# Shaping a Minibinder for a Clostridial Hydrogenase Maturation Protease

The target was a hydrogenase maturation protease from Clostridium, or possibly one domain of it. The site lay mostly on loops, with contributions from a helix and a strand, and mixed acidic side chains with hydrophobic ones.

Target sequence: MRFKLIAIGNILMGDDGVALKIVDCIEERLKLSSFDLTCVKAETDFDFALDHIEDGDYVFILDSTSLGEYYGQITLLSLQDAKRYCDNVELIHNFSLISLINKADVNVNGTIIGIKIAKVSFDLELSEELKKKFNAICNEVYSIIESQCMRLGESYA

Starting minibinder, 92 residues: SEDDIPAMSPDEIEAFLNELKAIIAKYGPEVISGNLAQRVEDGTQFLAVIRADLASGSKEDKRKGEERREVLTKMAHRVRARILAPVDRYLN

The binder faced this site mainly with its second and third helices. Each round made replacements in the binder and compared the result with the working design, the best so far. All structures and changes in binding described here were computed, and none was measured.

## Round 1

Aspartate in place of Gly43, with histidine in place of Phe46, gave a large predicted loss. On helix 2, the binder's Phe46 had rested against target Leu12, Phe122 and Leu124, while its Gly43 grazed Leu12. The variant could not be placed reliably. Adding charge and polarity beside this hydrophobic patch was probably costly, though neither replacement was tested alone.

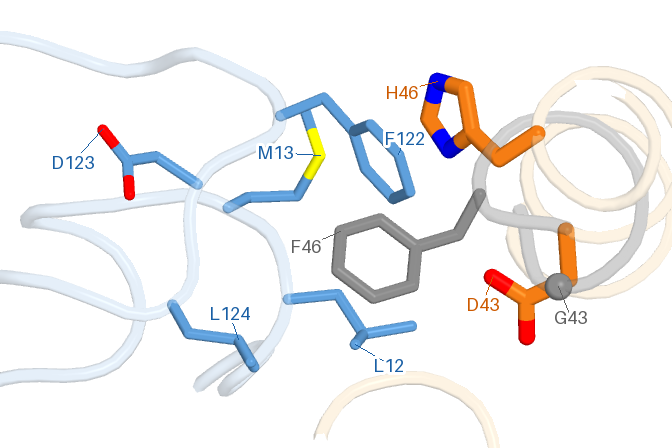
Binder Asp43 and His46 near target Leu12, Phe122 and Leu124, with old side chains gray, new ones orange and target residues blue. In every panel, a dashed line is a polar contact in that particular model; only those that persist from model to model count as bonds in the text.

## Round 2

With methionine in place of Arg39 and tyrosine in place of His77, the modelled interaction became much stronger. Arg39, on helix 2, had formed salt bridges with target Glu43 and Asp45; methionine lay against the same pair without a charge. Position 77, on helix 3, made no lasting contact before or after.

Elsewhere, the hydrogen bond to target Asp47 passed from the backbone of binder Gly34 to Ser33. Binder Leu36 gained contact with target Asp45, and binder Arg82 gained a hydrogen bond to the backbone of target Ala42. The interface may have settled into a better fit, but the credit could not be divided. Both replacements entered the working design.

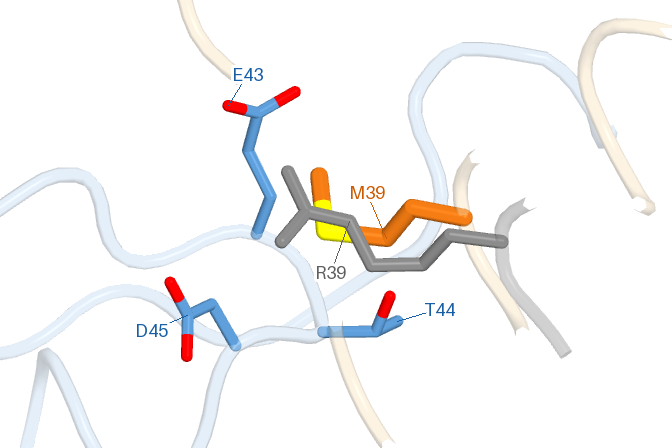
Methionine in place of binder Arg39, beside target Glu43, Thr44 and Asp45.

## Round 3

Lysine in place of Arg63 left predicted binding essentially unchanged. Both side chains were positive, and neither engaged the target steadily from this helix 3 position. Arg63 was retained.

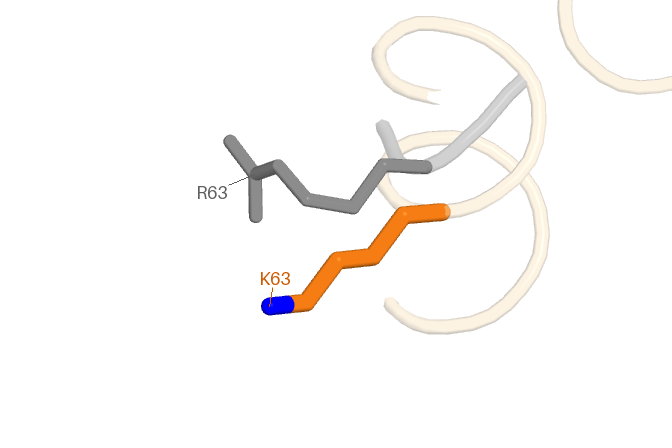
Lysine in place of binder Arg63, with no target residue near enough to draw.

## Round 4

Glutamate in place of Val71 was inferior by the score. Like valine, it reached from helix 3 to target Leu124. The contact survived, so the likely cost was holding a carboxylate against a hydrophobic surface. Valine stayed.

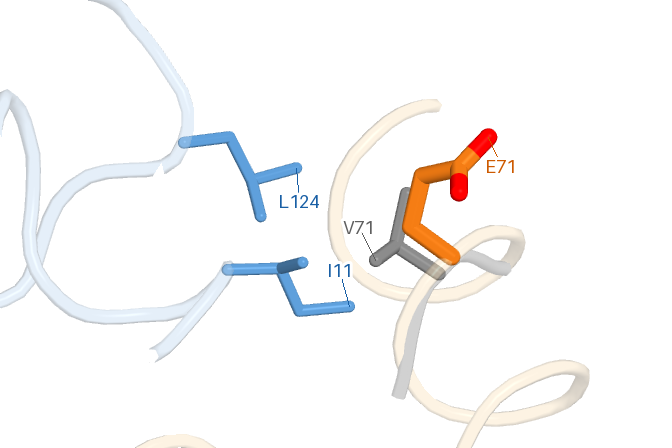
Glutamate in place of binder Val71, near target Ile11 and Leu124.

## Round 5

Threonine in place of Arg82 made the modelled interaction far weaker. From helix 3, arginine had formed salt bridges with target Glu43 and Asp45, hydrogen-bonded to the Ala42 backbone and leaned on Phe48. Short, neutral threonine presumably could not reproduce this network, and no dependable complex emerged.

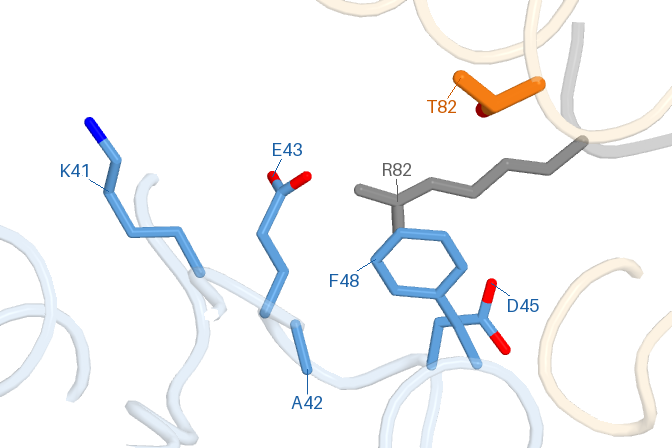
Binder Thr82, overlaid on the earlier pose, near target Ala42, Glu43, Asp45 and Phe48.

## Round 6

A large predicted loss followed from tryptophan in place of Asn35. At this helix 2 position, asparagine had touched the target's Phe46 and hydrogen-bonded to its Asp47. Tryptophan kept the first contact and reached target Ser96, but gave up the hydrogen bond. Binder Arg82 also lost its bond to the target's Ala42 backbone, suggesting that the bulky ring disturbed the wider fit.

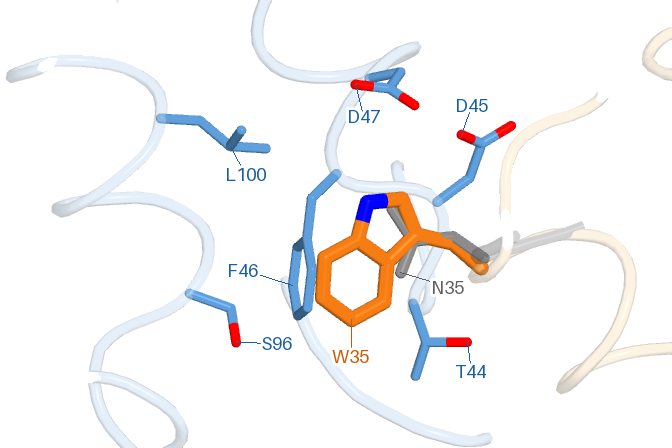
Tryptophan in place of binder Asn35, near target Phe46, Asp47 and Ser96.

## Round 7

Tyrosine in place of Arg82 was far inferior by the score, and its placement on the target was uncertain. An aromatic ring might have suited target Phe48, but it offered no positive charge to Glu43 and Asp45. Size alone seemed insufficient here.

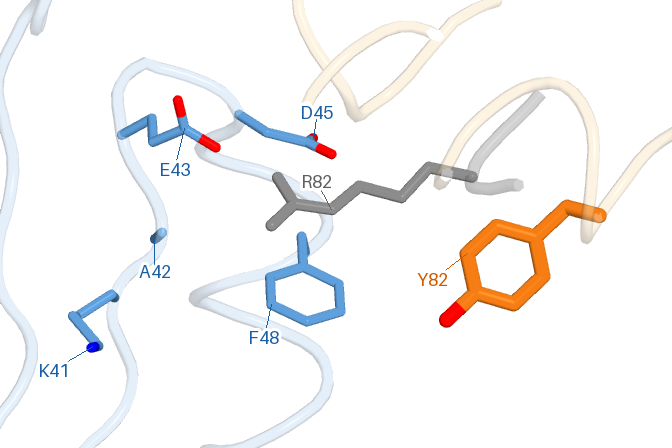
Binder Tyr82, overlaid on the earlier pose, near target Glu43, Asp45 and Phe48.

## Round 8

With phenylalanine in place of Val71, the modelled interaction weakened sharply. Valine had fitted against target Leu124, whereas the variant found no convincing arrangement. The ring was probably too large. Together with round 4, this suggested a need for a side chain both compact and nonpolar.

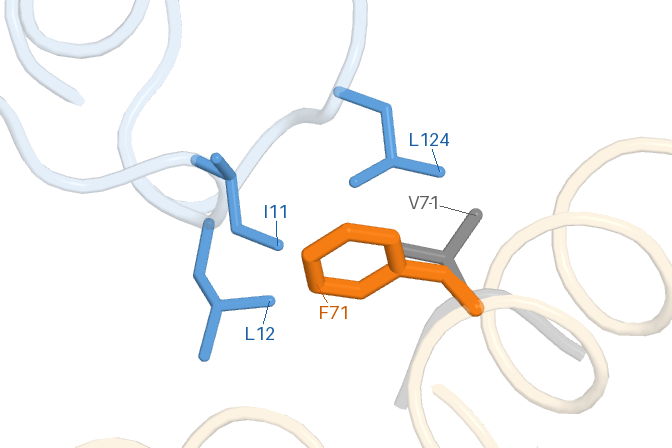
Binder Phe71, overlaid on the earlier pose, near target Ile11, Leu12 and Leu124.

## Round 9

Methionine in place of Arg68, combined with glutamate in place of Val71, produced a large predicted loss. Both helix 3 residues had touched target Leu124, and Arg68 had also formed a salt bridge with target Asp123. No reliable complex remained. Glutamate alone had cost less, so removing a positive charge near the acidic residues may have compounded the damage.

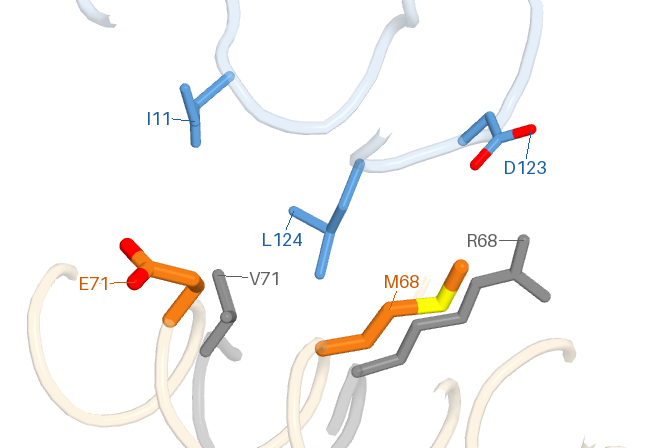
Binder Met68 and Glu71 near target Ile11, Asp123 and Leu124.

## Round 10

Phenylalanine in place of Asp42 greatly weakened the modelled interaction, leaving the binder's position unresolved. This helix 2 aspartate had hydrogen-bonded to target Asn10. A phenyl ring could not supply that bond and may also have crowded the target's loop.

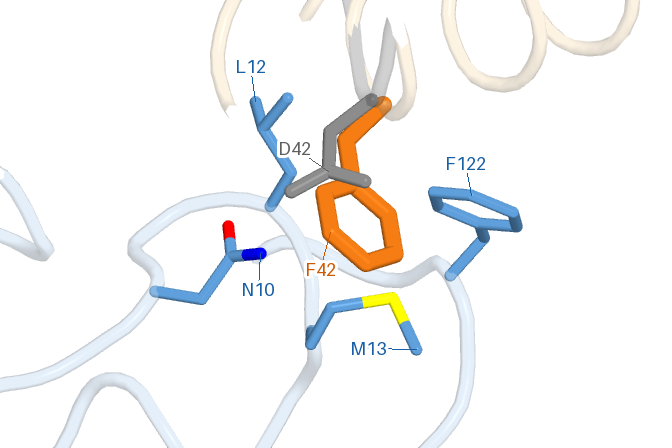
Binder Phe42, overlaid on the earlier pose, near target Asn10, Leu12 and Phe122.

## Round 11

Lysine in place of Arg68 brought a predicted gain and joined the working design. Lysine kept the contact with target Leu124 but lost the salt bridge to Asp123, so the contacts did not explain the gain. Its slimmer tip may have fitted better while preserving the positive charge that methionine had lacked.

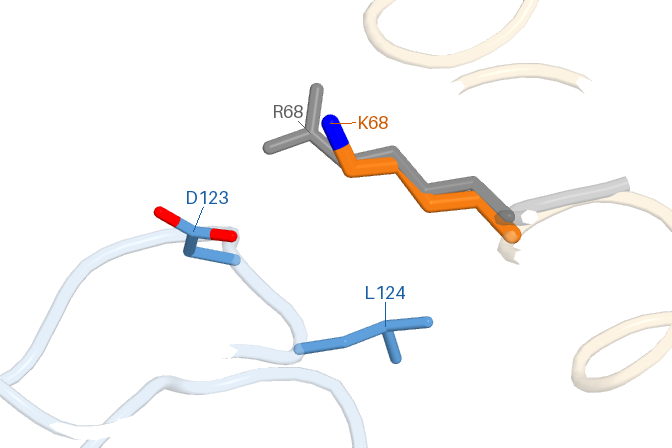
Lysine in place of binder Arg68, beside target Asp123 and Leu124.

## Round 12

Leucine in place of Met39, with phenylalanine in place of Arg82, was much inferior by the score. Methionine had lain against target Glu43 and Asp45; arginine, in the current model, paired with Asp45 and touched Phe48. The variant had no trustworthy placement. Earlier rounds made the loss of arginine a likely cause, leaving leucine's own effect unknown.

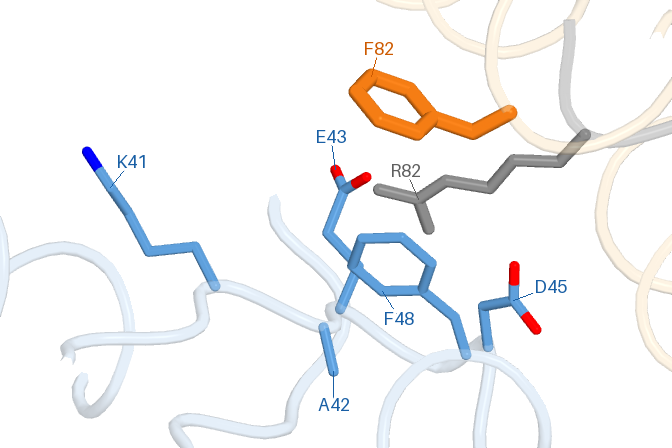
Binder Phe82, overlaid on the earlier pose, near target Glu43, Asp45 and Phe48.

## Round 13

Glutamate in place of Asp88 caused a large predicted loss. This residue, late in helix 3, had made no steady contact with the target, yet the variant could not be positioned with confidence. The contacts offered no explanation.

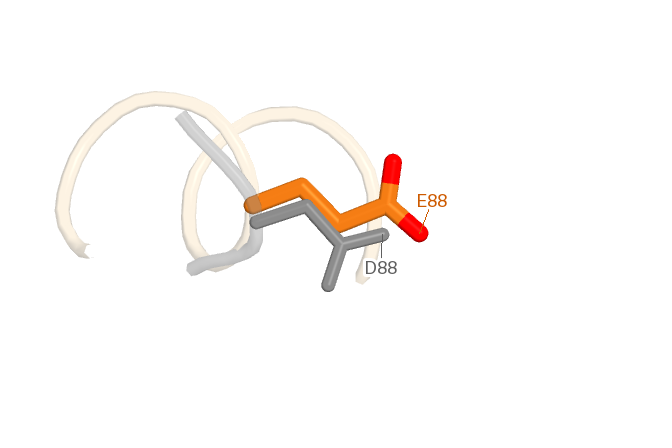
Glutamate in place of binder Asp88, with no target residue near enough to draw.

## Round 14

The modelled interaction became far weaker with alanine in place of Met39, and no well-defined complex was found. A lone methyl group probably could not cover target Glu43 and Asp45 as methionine had. Since arginine had also reached this pair, length appeared to matter more than charge.

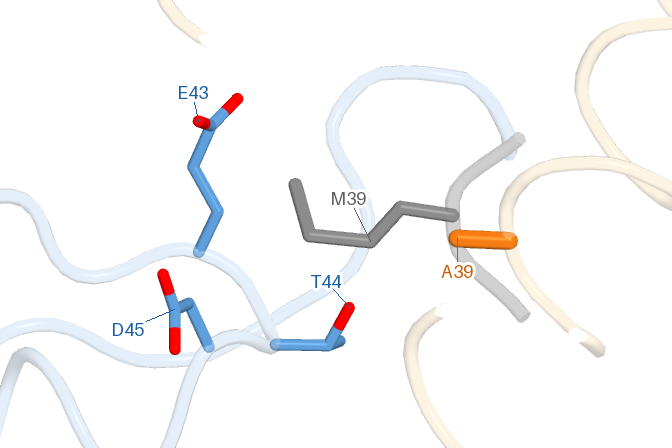
Binder Ala39, overlaid on the earlier pose, near target Glu43, Thr44 and Asp45.

## Round 15

Lysine in place of Arg82 gave a large predicted loss. Arginine had paired with target Asp45 and rested on Phe48; with lysine, the binder's placement became doubtful despite the conserved charge. The position seemed to need arginine's flat guanidinium group, which can donate several hydrogen bonds while lying against a ring.

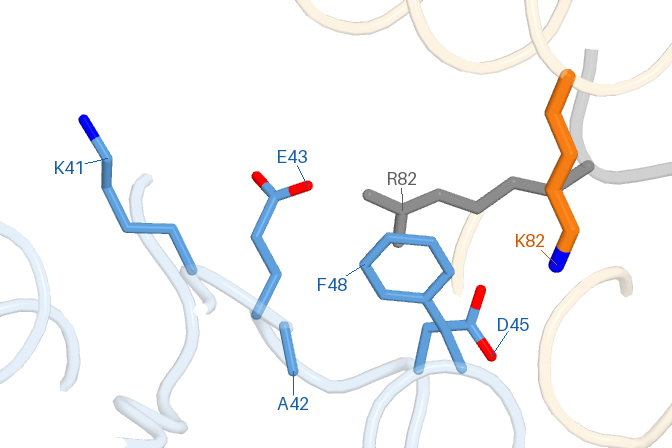
Binder Lys82, overlaid on the earlier pose, near target Glu43, Asp45 and Phe48.

## Round 16

Tyrosine in place of Met75 strengthened the modelled interaction and was carried into the working design. Both side chains extended from helix 3 to target Ile11 and Leu12. With the partners unchanged, the broader, more rigid ring plausibly covered them better.

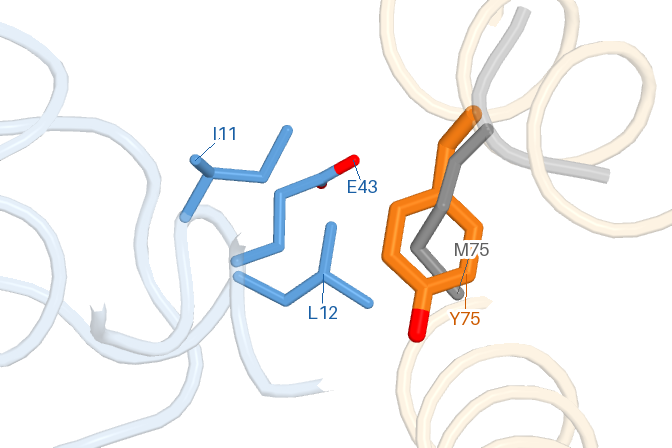
Tyrosine in place of binder Met75, near target Ile11, Leu12 and Glu43.

## Round 17

Glutamine in place of Lys64, with alanine in place of Glu67, scored about level with the working design. On helix 3, position 64 only brushed target Glu125 before and after, while alanine retained little of glutamate's contact with target Leu124. These contacts appeared peripheral, and neither replacement was kept.

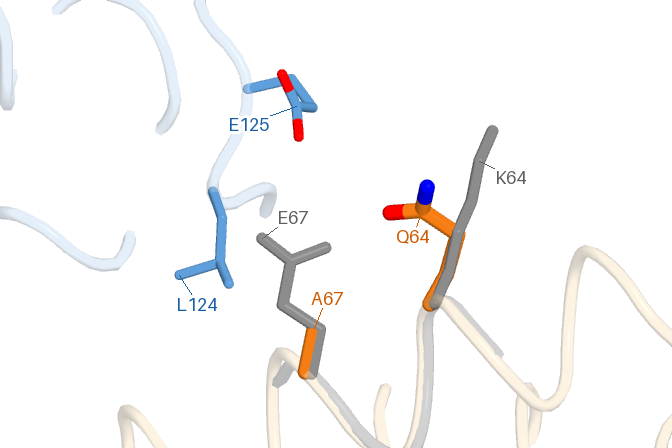
Binder Gln64 and Ala67 near target Leu124 and Glu125.

## Round 18

Methionine in place of Tyr75, with glutamate in place of Arg82, made the modelled interaction much weaker. Tyrosine had covered target Ile11 and Leu12. Arginine had bonded to the backbone of target Lys41 and Ala42, paired with Glu43 and Asp45, and touched Phe48. No credible complex remained. Since earlier designs with Met75 had formed one, charge repulsion from the new glutamate was the likelier main cause.

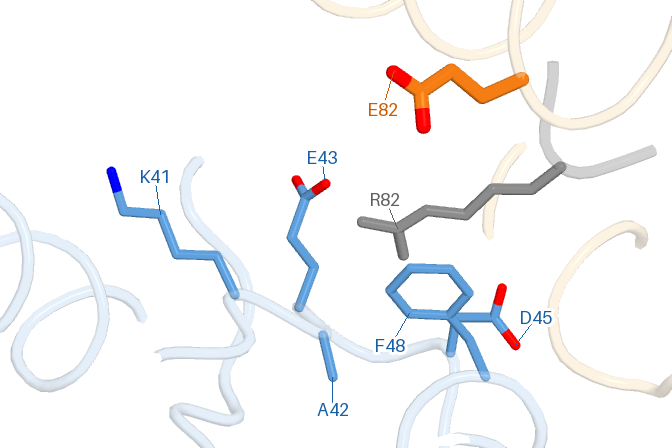
Binder Glu82, overlaid on the earlier pose, near target Lys41, Ala42, Glu43, Asp45 and Phe48.

## The resulting design

The best design came from round 16 and carried Met39, Lys68, Tyr75 and Tyr77. It was far superior to the start by the score, and its interface was predicted with confidence.

Final sequence: SEDDIPAMSPDEIEAFLNELKAIIAKYGPEVISGNLAQMVEDGTQFLAVIRADLASGSKEDKRKGEEKREVLTKYAYRVRARILAPVDRYLN

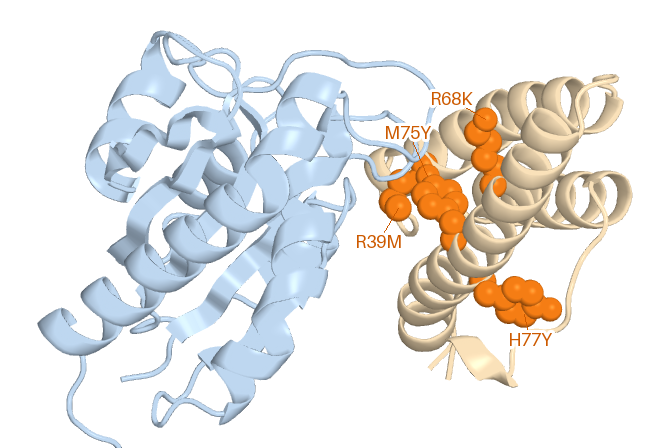
The whole final complex, with the target pale blue, the binder pale orange and side chains differing from the start as orange spheres.

## What the target wanted from a binder

Around the target's Glu43, Asp45 and Phe48, the predictions favored arginine at binder position 82, where even lysine was a poor substitute, and a long side chain such as methionine at 39. They also favored small hydrogen-bonding residues: binder Asn35 facing target Asp47, and binder Asp42 facing target Asn10. Binder Ser33 and Arg78 added polar contacts, but were never varied.

Over the target's Ile11, Leu12, Phe122 and Leu124, the predictions favored compact valine at binder position 71, tyrosine at 75 and lysine at 68. They supported keeping binder Phe46 and Gly43, although these were tested only together.

The replacements to avoid, by these predictions, were bulky rings at binder positions 35, 42 and 71, acidic groups against the hydrophobic patch, a very short side chain at 39, and any tested substitute for Arg82. Binder Asp88 was also best left alone, despite having no steady contact with the target.